Fitting a nanobody to a mixed charged and nonpolar surface on XerC

How does a binder cover greasy side chains when charged ones stand right beside them? That is the problem posed by this largely helical site on XerC, a recombinase from Betaproteobacteria. Leucines and isoleucines lie among glutamates, arginines and lysines, and burying the first kind is favorable, while taking water away from the second has a cost. Nothing here is measured: every structure and outcome is a computed prediction.

The target sequence is: MENHMLRYLTPEERKRLFKAAGQSNDIYARRDSAIIRGLYFSAERVGEFALMTVGDAEAALADKYHFIPKENRKGGKRDHSVYVTLGLSKALRDLLEIRILITGEEKPAKTAPLLVSRQSTDRPMTVRSIELRLKKWAIAAGLTDKFSPHWLRHTRAIDIMRRSKAADPRGVVKAALGHNSIASTGVYTGVLREDVENTLDDLDRHQGNRITRAELRRRFDRRHNDD

The starting nanobody is: QVQLVESGGGLVQAGGSLRLSCTASGRTFEDLAFAWFRQAPGKERDRVSAIASTGGVTWYHDSVKGRFTISRDNAKNTVYLQMNSLKPEDTAVYYCAAILLKWGPDSDYLRYWGQGTQVTVSS

Structure prediction before any mutation:
Amino acid sequence: MENHMLRYLTPEERKRLFKAAGQSNDIYARRDSAIIRGLYFSAERVGEFALMTVGDAEAALADKYHFIPKENRKGGKRDHSVYVTLGLSKALRDLLEIRILITGEEKPAKTAPLLVSRQSTDRPMTVRSIELRLKKWAIAAGLTDKFSPHWLRHTRAIDIMRRSKAADPRGVVKAALGHNSIASTGVYTGVLREDVENTLDDLDRHQGNRITRAELRRRFDRRHNDD
Amino acid sequence: QVQLVESGGGLVQAGGSLRLSCTASGRTFEDLAFAWFRQAPGKERDRVSAIASTGGVTWYHDSVKGRFTISRDNAKNTVYLQMNSLKPEDTAVYYCAAILLKWGPDSDYLRYWGQGTQVTVSS
Repeated sequence: MENHMLRYLTPEERKRLFKAAGQSNDIYARRDSAIIRGLYFSAERVGEFALMTVGDAEAALADKYHFIPKENRKGGKRDHSVYVTLGLSKALRDLLEIRILITGEEKPAKTAPLLVSRQSTDRPMTVRSIELRLKKWAIAAGLTDKFSPHWLRHTRAIDIMRRSKAADPRGVVKAALGHNSIASTGVYTGVLREDVENTLDDLDRHQGNRITRAELRRRFDRRHNDD
Repeated sequence: QVQLVESGGGLVQAGGSLRLSCTASGRTFEDLAFAWFRQAPGKERDRVSAIASTGGVTWYHDSVKGRFTISRDNAKNTVYLQMNSLKPEDTAVYYCAAILLKWGPDSDYLRYWGQGTQVTVSS
């Protein structure tokens, strides 16, 4: 009995889920596929992902990090920077292009939502809407109707634990998911951050230059305070 | 700079079919997303269908969904709009548009237009 007590996907279940929405030529199905991939590769909470603006996505592609300010995080204690692997990069590029195709807007405001409502393209998708659509794809993929976006975040954490070559895979998981308890100690250093980057790249086969957390905060502030 | 040449328009009876073609030049075809627009007399230009630069990802206006199919052939630098079950309401000048996608610090999505091709559907 798969998933009675478990809140994650096996590799086969993940592949089925990715394929279910991704094989359709319908643009909203392809948007859902990109959201599924984005949530998995970023390990972000759905609420954090849903708040992403066009400018945030563009900056994430350029900076190789998606910056999530503490104000947008559950608990609100620390900023979090999500390393943009090849998988996440592809998902973000797909979402930006799909947004253009849905809206017809080539030059949206940088503060415009990345994920737009089908009913009104000047409004973001709600978290509830994302949950409902992803559940429909999970059911179509032969998964339990108890699926929620949190399963993708948990699956990413488990995949890191299983495949990380770092001396402390739990440290990699906590850094990738932005858990506050690890950040309050001296355990995380630049060396550990490099382990997170290398582990995530090894999973998704990507490598890139490292930008500081302070610079990511400064770039976020400039995008959102451009007066 | 991108140049677009449409072809395949014409006169057809209701229920008939036409295939529009749009051949692009001047830039790498794989960097371009495409859309078809139409403009009936006295009306604004409306977006009918779109296809992503990677192909496979398509969008259709509700009024044409199920009847029109957009596709692209990268080897021929050509985008197609297959129009089936045509209605008199589909009568318009059809325009191909290309959207150049630039990812980076100055992300800018430039739109280019073809000259248009007339589609007339008689009842």

Residues are numbered sequentially along each chain, without an antibody numbering scheme. Each round is compared with the baseline, the best design up to that point.

What happens if the binder changes from L to R at position 101, in CDR3?

Result: A large predicted loss, and the baseline stays. The binder's leucine rests against the target's E97, so arginine might seem a natural partner, but the variant has no reliably modelled binding position. A long, charged side chain may be hard to house here.

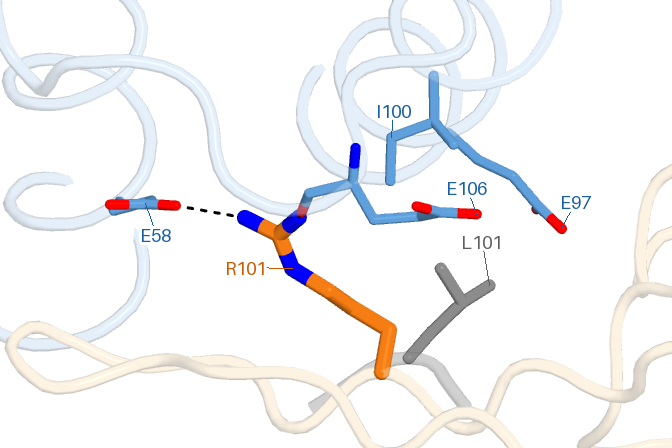
L to R at binder position 101 near target E58, E97, I100 and E106, with the old side chain gray, the new one orange and target residues blue. Throughout, dashed lines are the polar contacts of just the one model drawn; the discussion ignores those that don't recur across predictions.

What about L to Y at position 101 together with S to D at position 107, both in CDR3?

Result: The pair ranks far lower and is dropped. The original leucine touches target E97 and the serine touches target E58, while the variant cannot be placed with confidence. Tyrosine may be too bulky, or aspartate may repel E58, but the two effects cannot be separated.

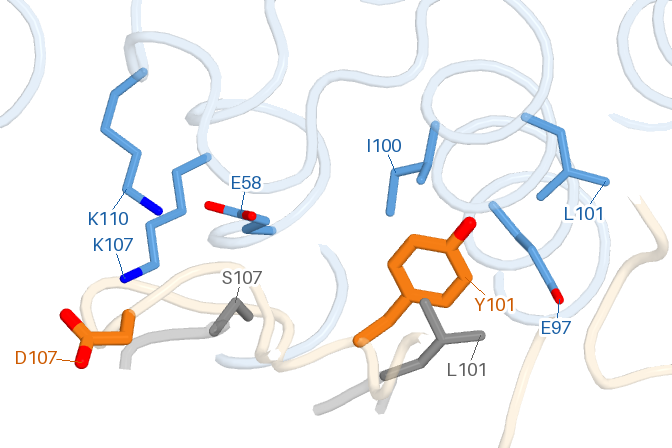
L to Y at position 101 and S to D at position 107, laid onto the earlier design's pose, with target E58, E97, I100, L101, K107 and K110.

How does the design respond to R to V at position 111, in CDR3?

Result: This is predicted to be severely damaging, so arginine remains. It lies against the target's E106 and forms a salt bridge with it, whereas the valine variant yields no dependable pose. One plausible reading is that this carboxylate needs a polar neighbor, and valine's side chain cannot hydrogen bond.

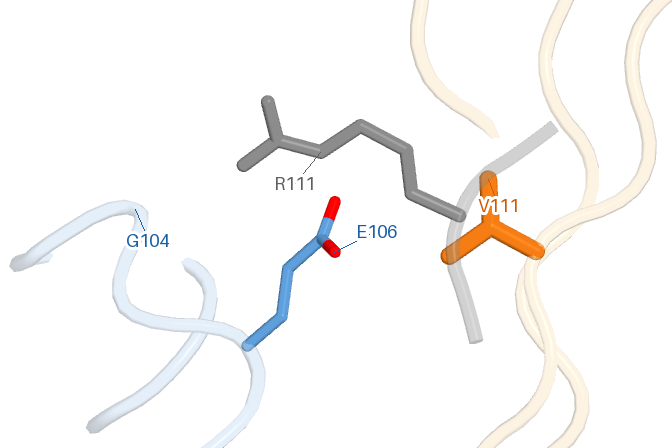
R to V at position 111, with target G104 and E106.

What does V to I at position 57, in CDR2, do?

Result: It ranks higher and becomes the baseline. Valine sits against the target's I27, R30 and I98. Isoleucine, a carbon larger, keeps those neighbors and also reaches the target's L101, probably filling a nonpolar patch more completely. Elsewhere, binder Y109 gains contact with target K107, and binder R111 stops lying against E106 but keeps its salt bridge.

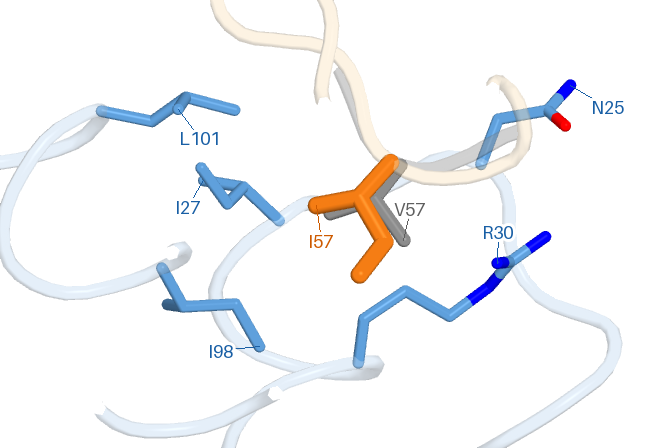
V to I at position 57, with target N25, I27, R30, I98 and L101.

Next door in CDR2, what comes of G to S at position 56?

Result: The substitution is predicted to be tolerated, with no advantage, and is not kept. Glycine only grazes the target's R30, while serine hydrogen bonds to it. The new bond may merely replace one that the arginine could make with water.

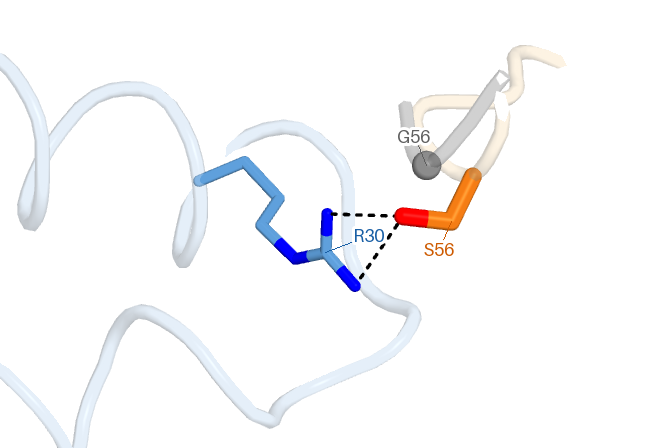
G to S at position 56, with target R30.

How does S to T at position 53, also in CDR2, fare?

Result: The ranking is essentially unchanged, as is the baseline. The binder's serine hydrogen bonds to target E97 through both backbone and side chain. Threonine preserves this arrangement and adds some packing on E97, but its extra methyl group appears to be worth little.

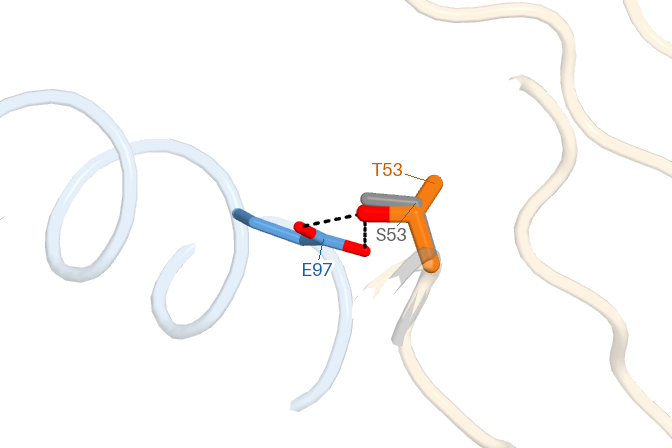
S to T at position 53, with target E97.

What follows from A to L at position 33, in CDR1?

Result: A predicted gain, and leucine is carried forward. Alanine hardly reaches the target's E97. Leucine settles against E97, I100 and L101 on that helix, likely burying nonpolar surface that alanine leaves uncovered. The design advances even though the binder's framework residue R47 loses a hydrogen bond to the backbone of target I102.

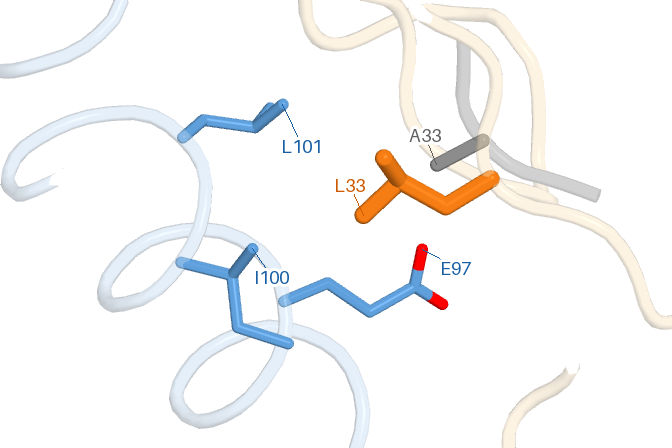
A to L at position 33, with target E97, I100 and L101.

With that leucine in place, what does S to T at position 53 do?

Result: It again ranks level with the baseline and is left out. Threonine keeps serine's hydrogen bonds to target E97 and presses a little more against it. In both settings, either small hydroxyl side chain seems to serve.

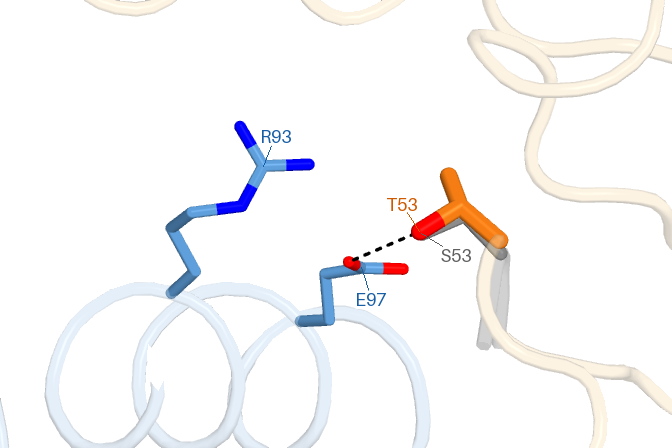
S to T at position 53, with target R93 and E97.

What about combining G to D at position 56, in CDR2, with L to V at position 101, in CDR3?

Result: The combination is predicted to be tolerated but does not displace the baseline. Glycine 56 by now makes a backbone hydrogen bond to target R30, and aspartate retains it while adding a salt bridge. Valine only brushes target E97 and I100, where leucine was firmly against E97, and binder R111 regains its packing on target E106. The substitutions could each be neutral or could offset one another. Still, position 101 can evidently hold a smaller aliphatic residue in this setting.

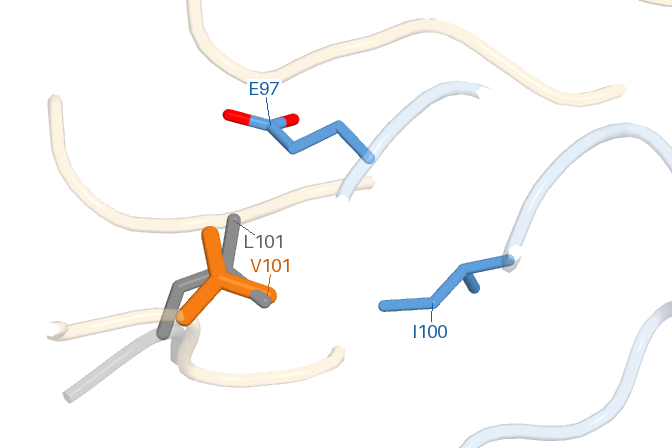
L to V at position 101, with target E97 and I100.

How does S to K at position 107, in CDR3, turn out?

Result: There is neither a predicted gain nor a loss, and serine stays. Lysine turns a simple contact with target E58 into a salt bridge. The cost of dehydrating the charges and restraining a flexible side chain may cancel the attraction.

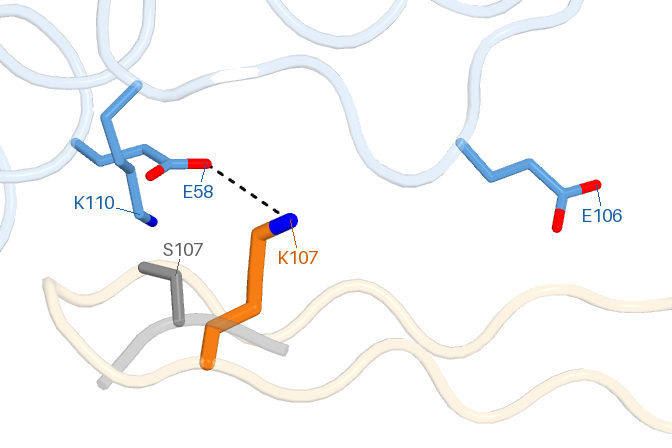
S to K at position 107, with target E58, E106 and K110.

What is the effect of R to S at position 111, in CDR3?

Result: Serine ranks about the same and is not adopted. A hydrogen bond to target E106 replaces arginine's salt bridge. Binder Y109 gains packing on target E58, while binder D108 loses its salt bridge to target K107. Set beside valine, this suggests that polarity matters more than positive charge here, although valine was tried on an earlier baseline.

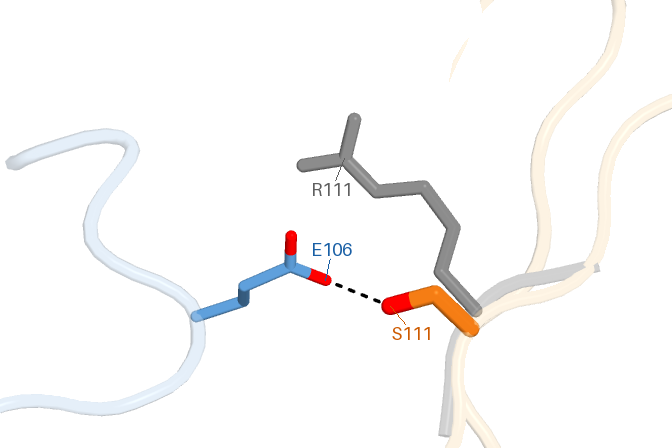
R to S at position 111, with target E106.

What happens with G to T at position 56, in CDR2, plus S to Q at position 107, in CDR3?

Result: Together they are predicted to be tolerated, leaving the baseline as it is. Threonine keeps glycine's backbone hydrogen bond to target R30, and glutamine touches target E58 as serine does. A backbone bond needs no particular side chain, which may help explain the latitude at position 56.

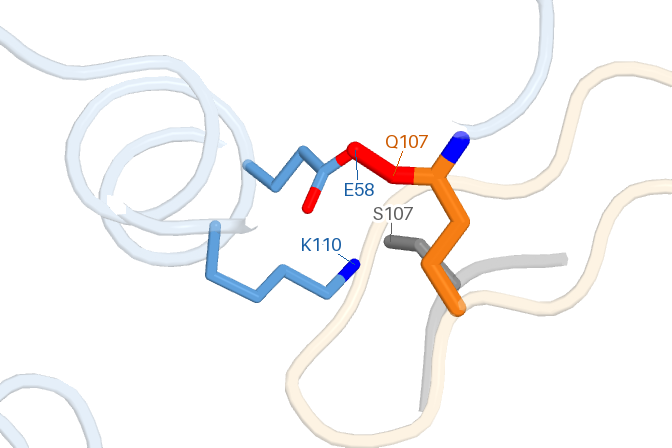
S to Q at position 107, with target E58 and K110.

Back in CDR1, what does L to S at position 33 bring?

Result: The design ranks far lower, and leucine is retained. Serine gives up the packing on target E97, I100 and L101, keeping only a glancing touch on E97. The binder's own L101 picks up contact with target I100, which does not compensate. With alanine also ranking below leucine, the likely lesson is that this position rewards nonpolar bulk.

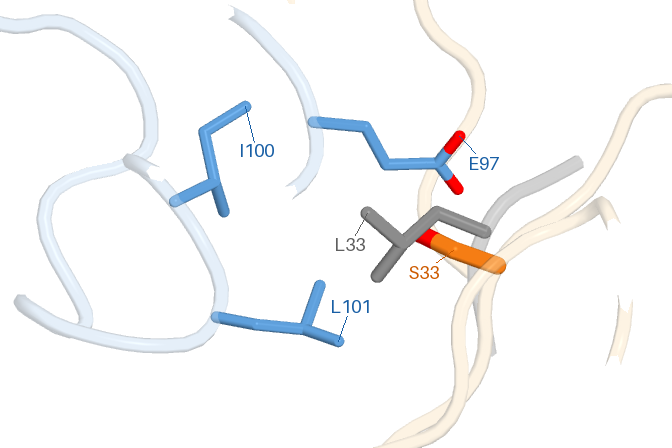
L to S at position 33, with target E97, I100 and L101.

What about I to L at position 99 along with W to F at position 103, both in CDR3?

Result: The pair is predicted to be advantageous and becomes the baseline. Leucine 99 keeps isoleucine's contact with target E106 and adds I100. Tryptophan 103 lies against target L61, R93 and L96, whereas phenylalanine keeps L61 and L96, leaves R93, and meets E58 and A62. The smaller ring may sit better between the helices, but neither substitution can be credited alone.

Other contacts shift too. Binder D31 makes a backbone hydrogen bond to target R93, and binder R47 bonds to the backbone of target I100 and leans on target L101. Binder L101 parts from target E97, and binder Y109 from target K107.

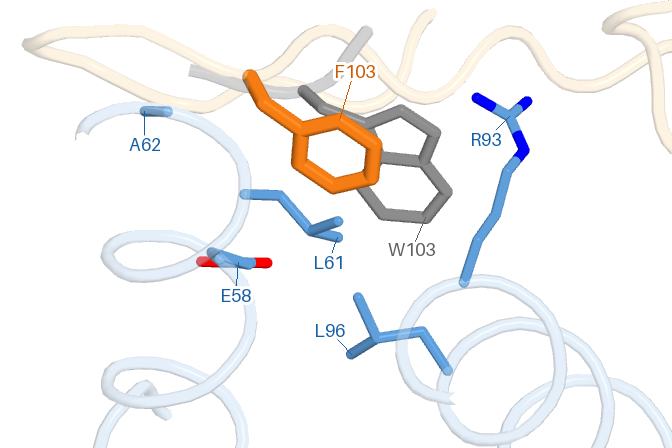
W to F at position 103, with target E58, L61, A62, R93 and L96.

The best design overall carries A to L at position 33, V to I at position 57, I to L at position 99 and W to F at position 103. It ranks far higher than the start, and its interface is predicted with confidence.

Its sequence is: QVQLVESGGGLVQAGGSLRLSCTASGRTFEDLLFAWFRQAPGKERDRVSAIASTGGITWYHDSVKGRFTISRDNAKNTVYLQMNSLKPEDTAVYYCAALLLKFGPDSDYLRYWGQGTQVTVSS

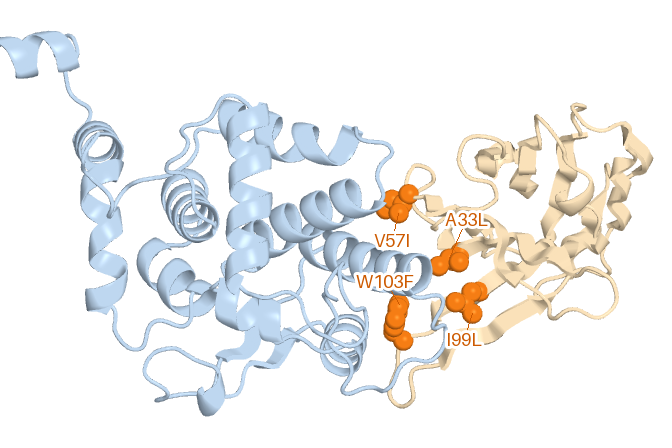
The final complex, with the target pale blue, the binder pale orange and the side chains that differ from the start as orange spheres.

So what does this target want? The predictions favor well-fitted nonpolar side chains: leucine at binder position 33 over target E97, I100 and L101, and isoleucine at 57 against target I27 and I98. As a pair, they also favor leucine at 99 beside target I100 and phenylalanine at 103 against target L61, A62 and L96. Binder position 101 appears to suit a compact aliphatic residue.

Around this core, the models support a small hydroxyl side chain at binder position 53 for target E97 and a polar one at 111 for target E106. Binder R47, T54, D108 and Y109 also make polar contacts, though their importance is untested. Positions 56 and 107 accept several polar residues, but added hydrogen bonds or salt bridges there bring no predicted gain. The predictions argue against serine at 33, arginine at 101, valine at 111, and tyrosine at 101 combined with aspartate at 107.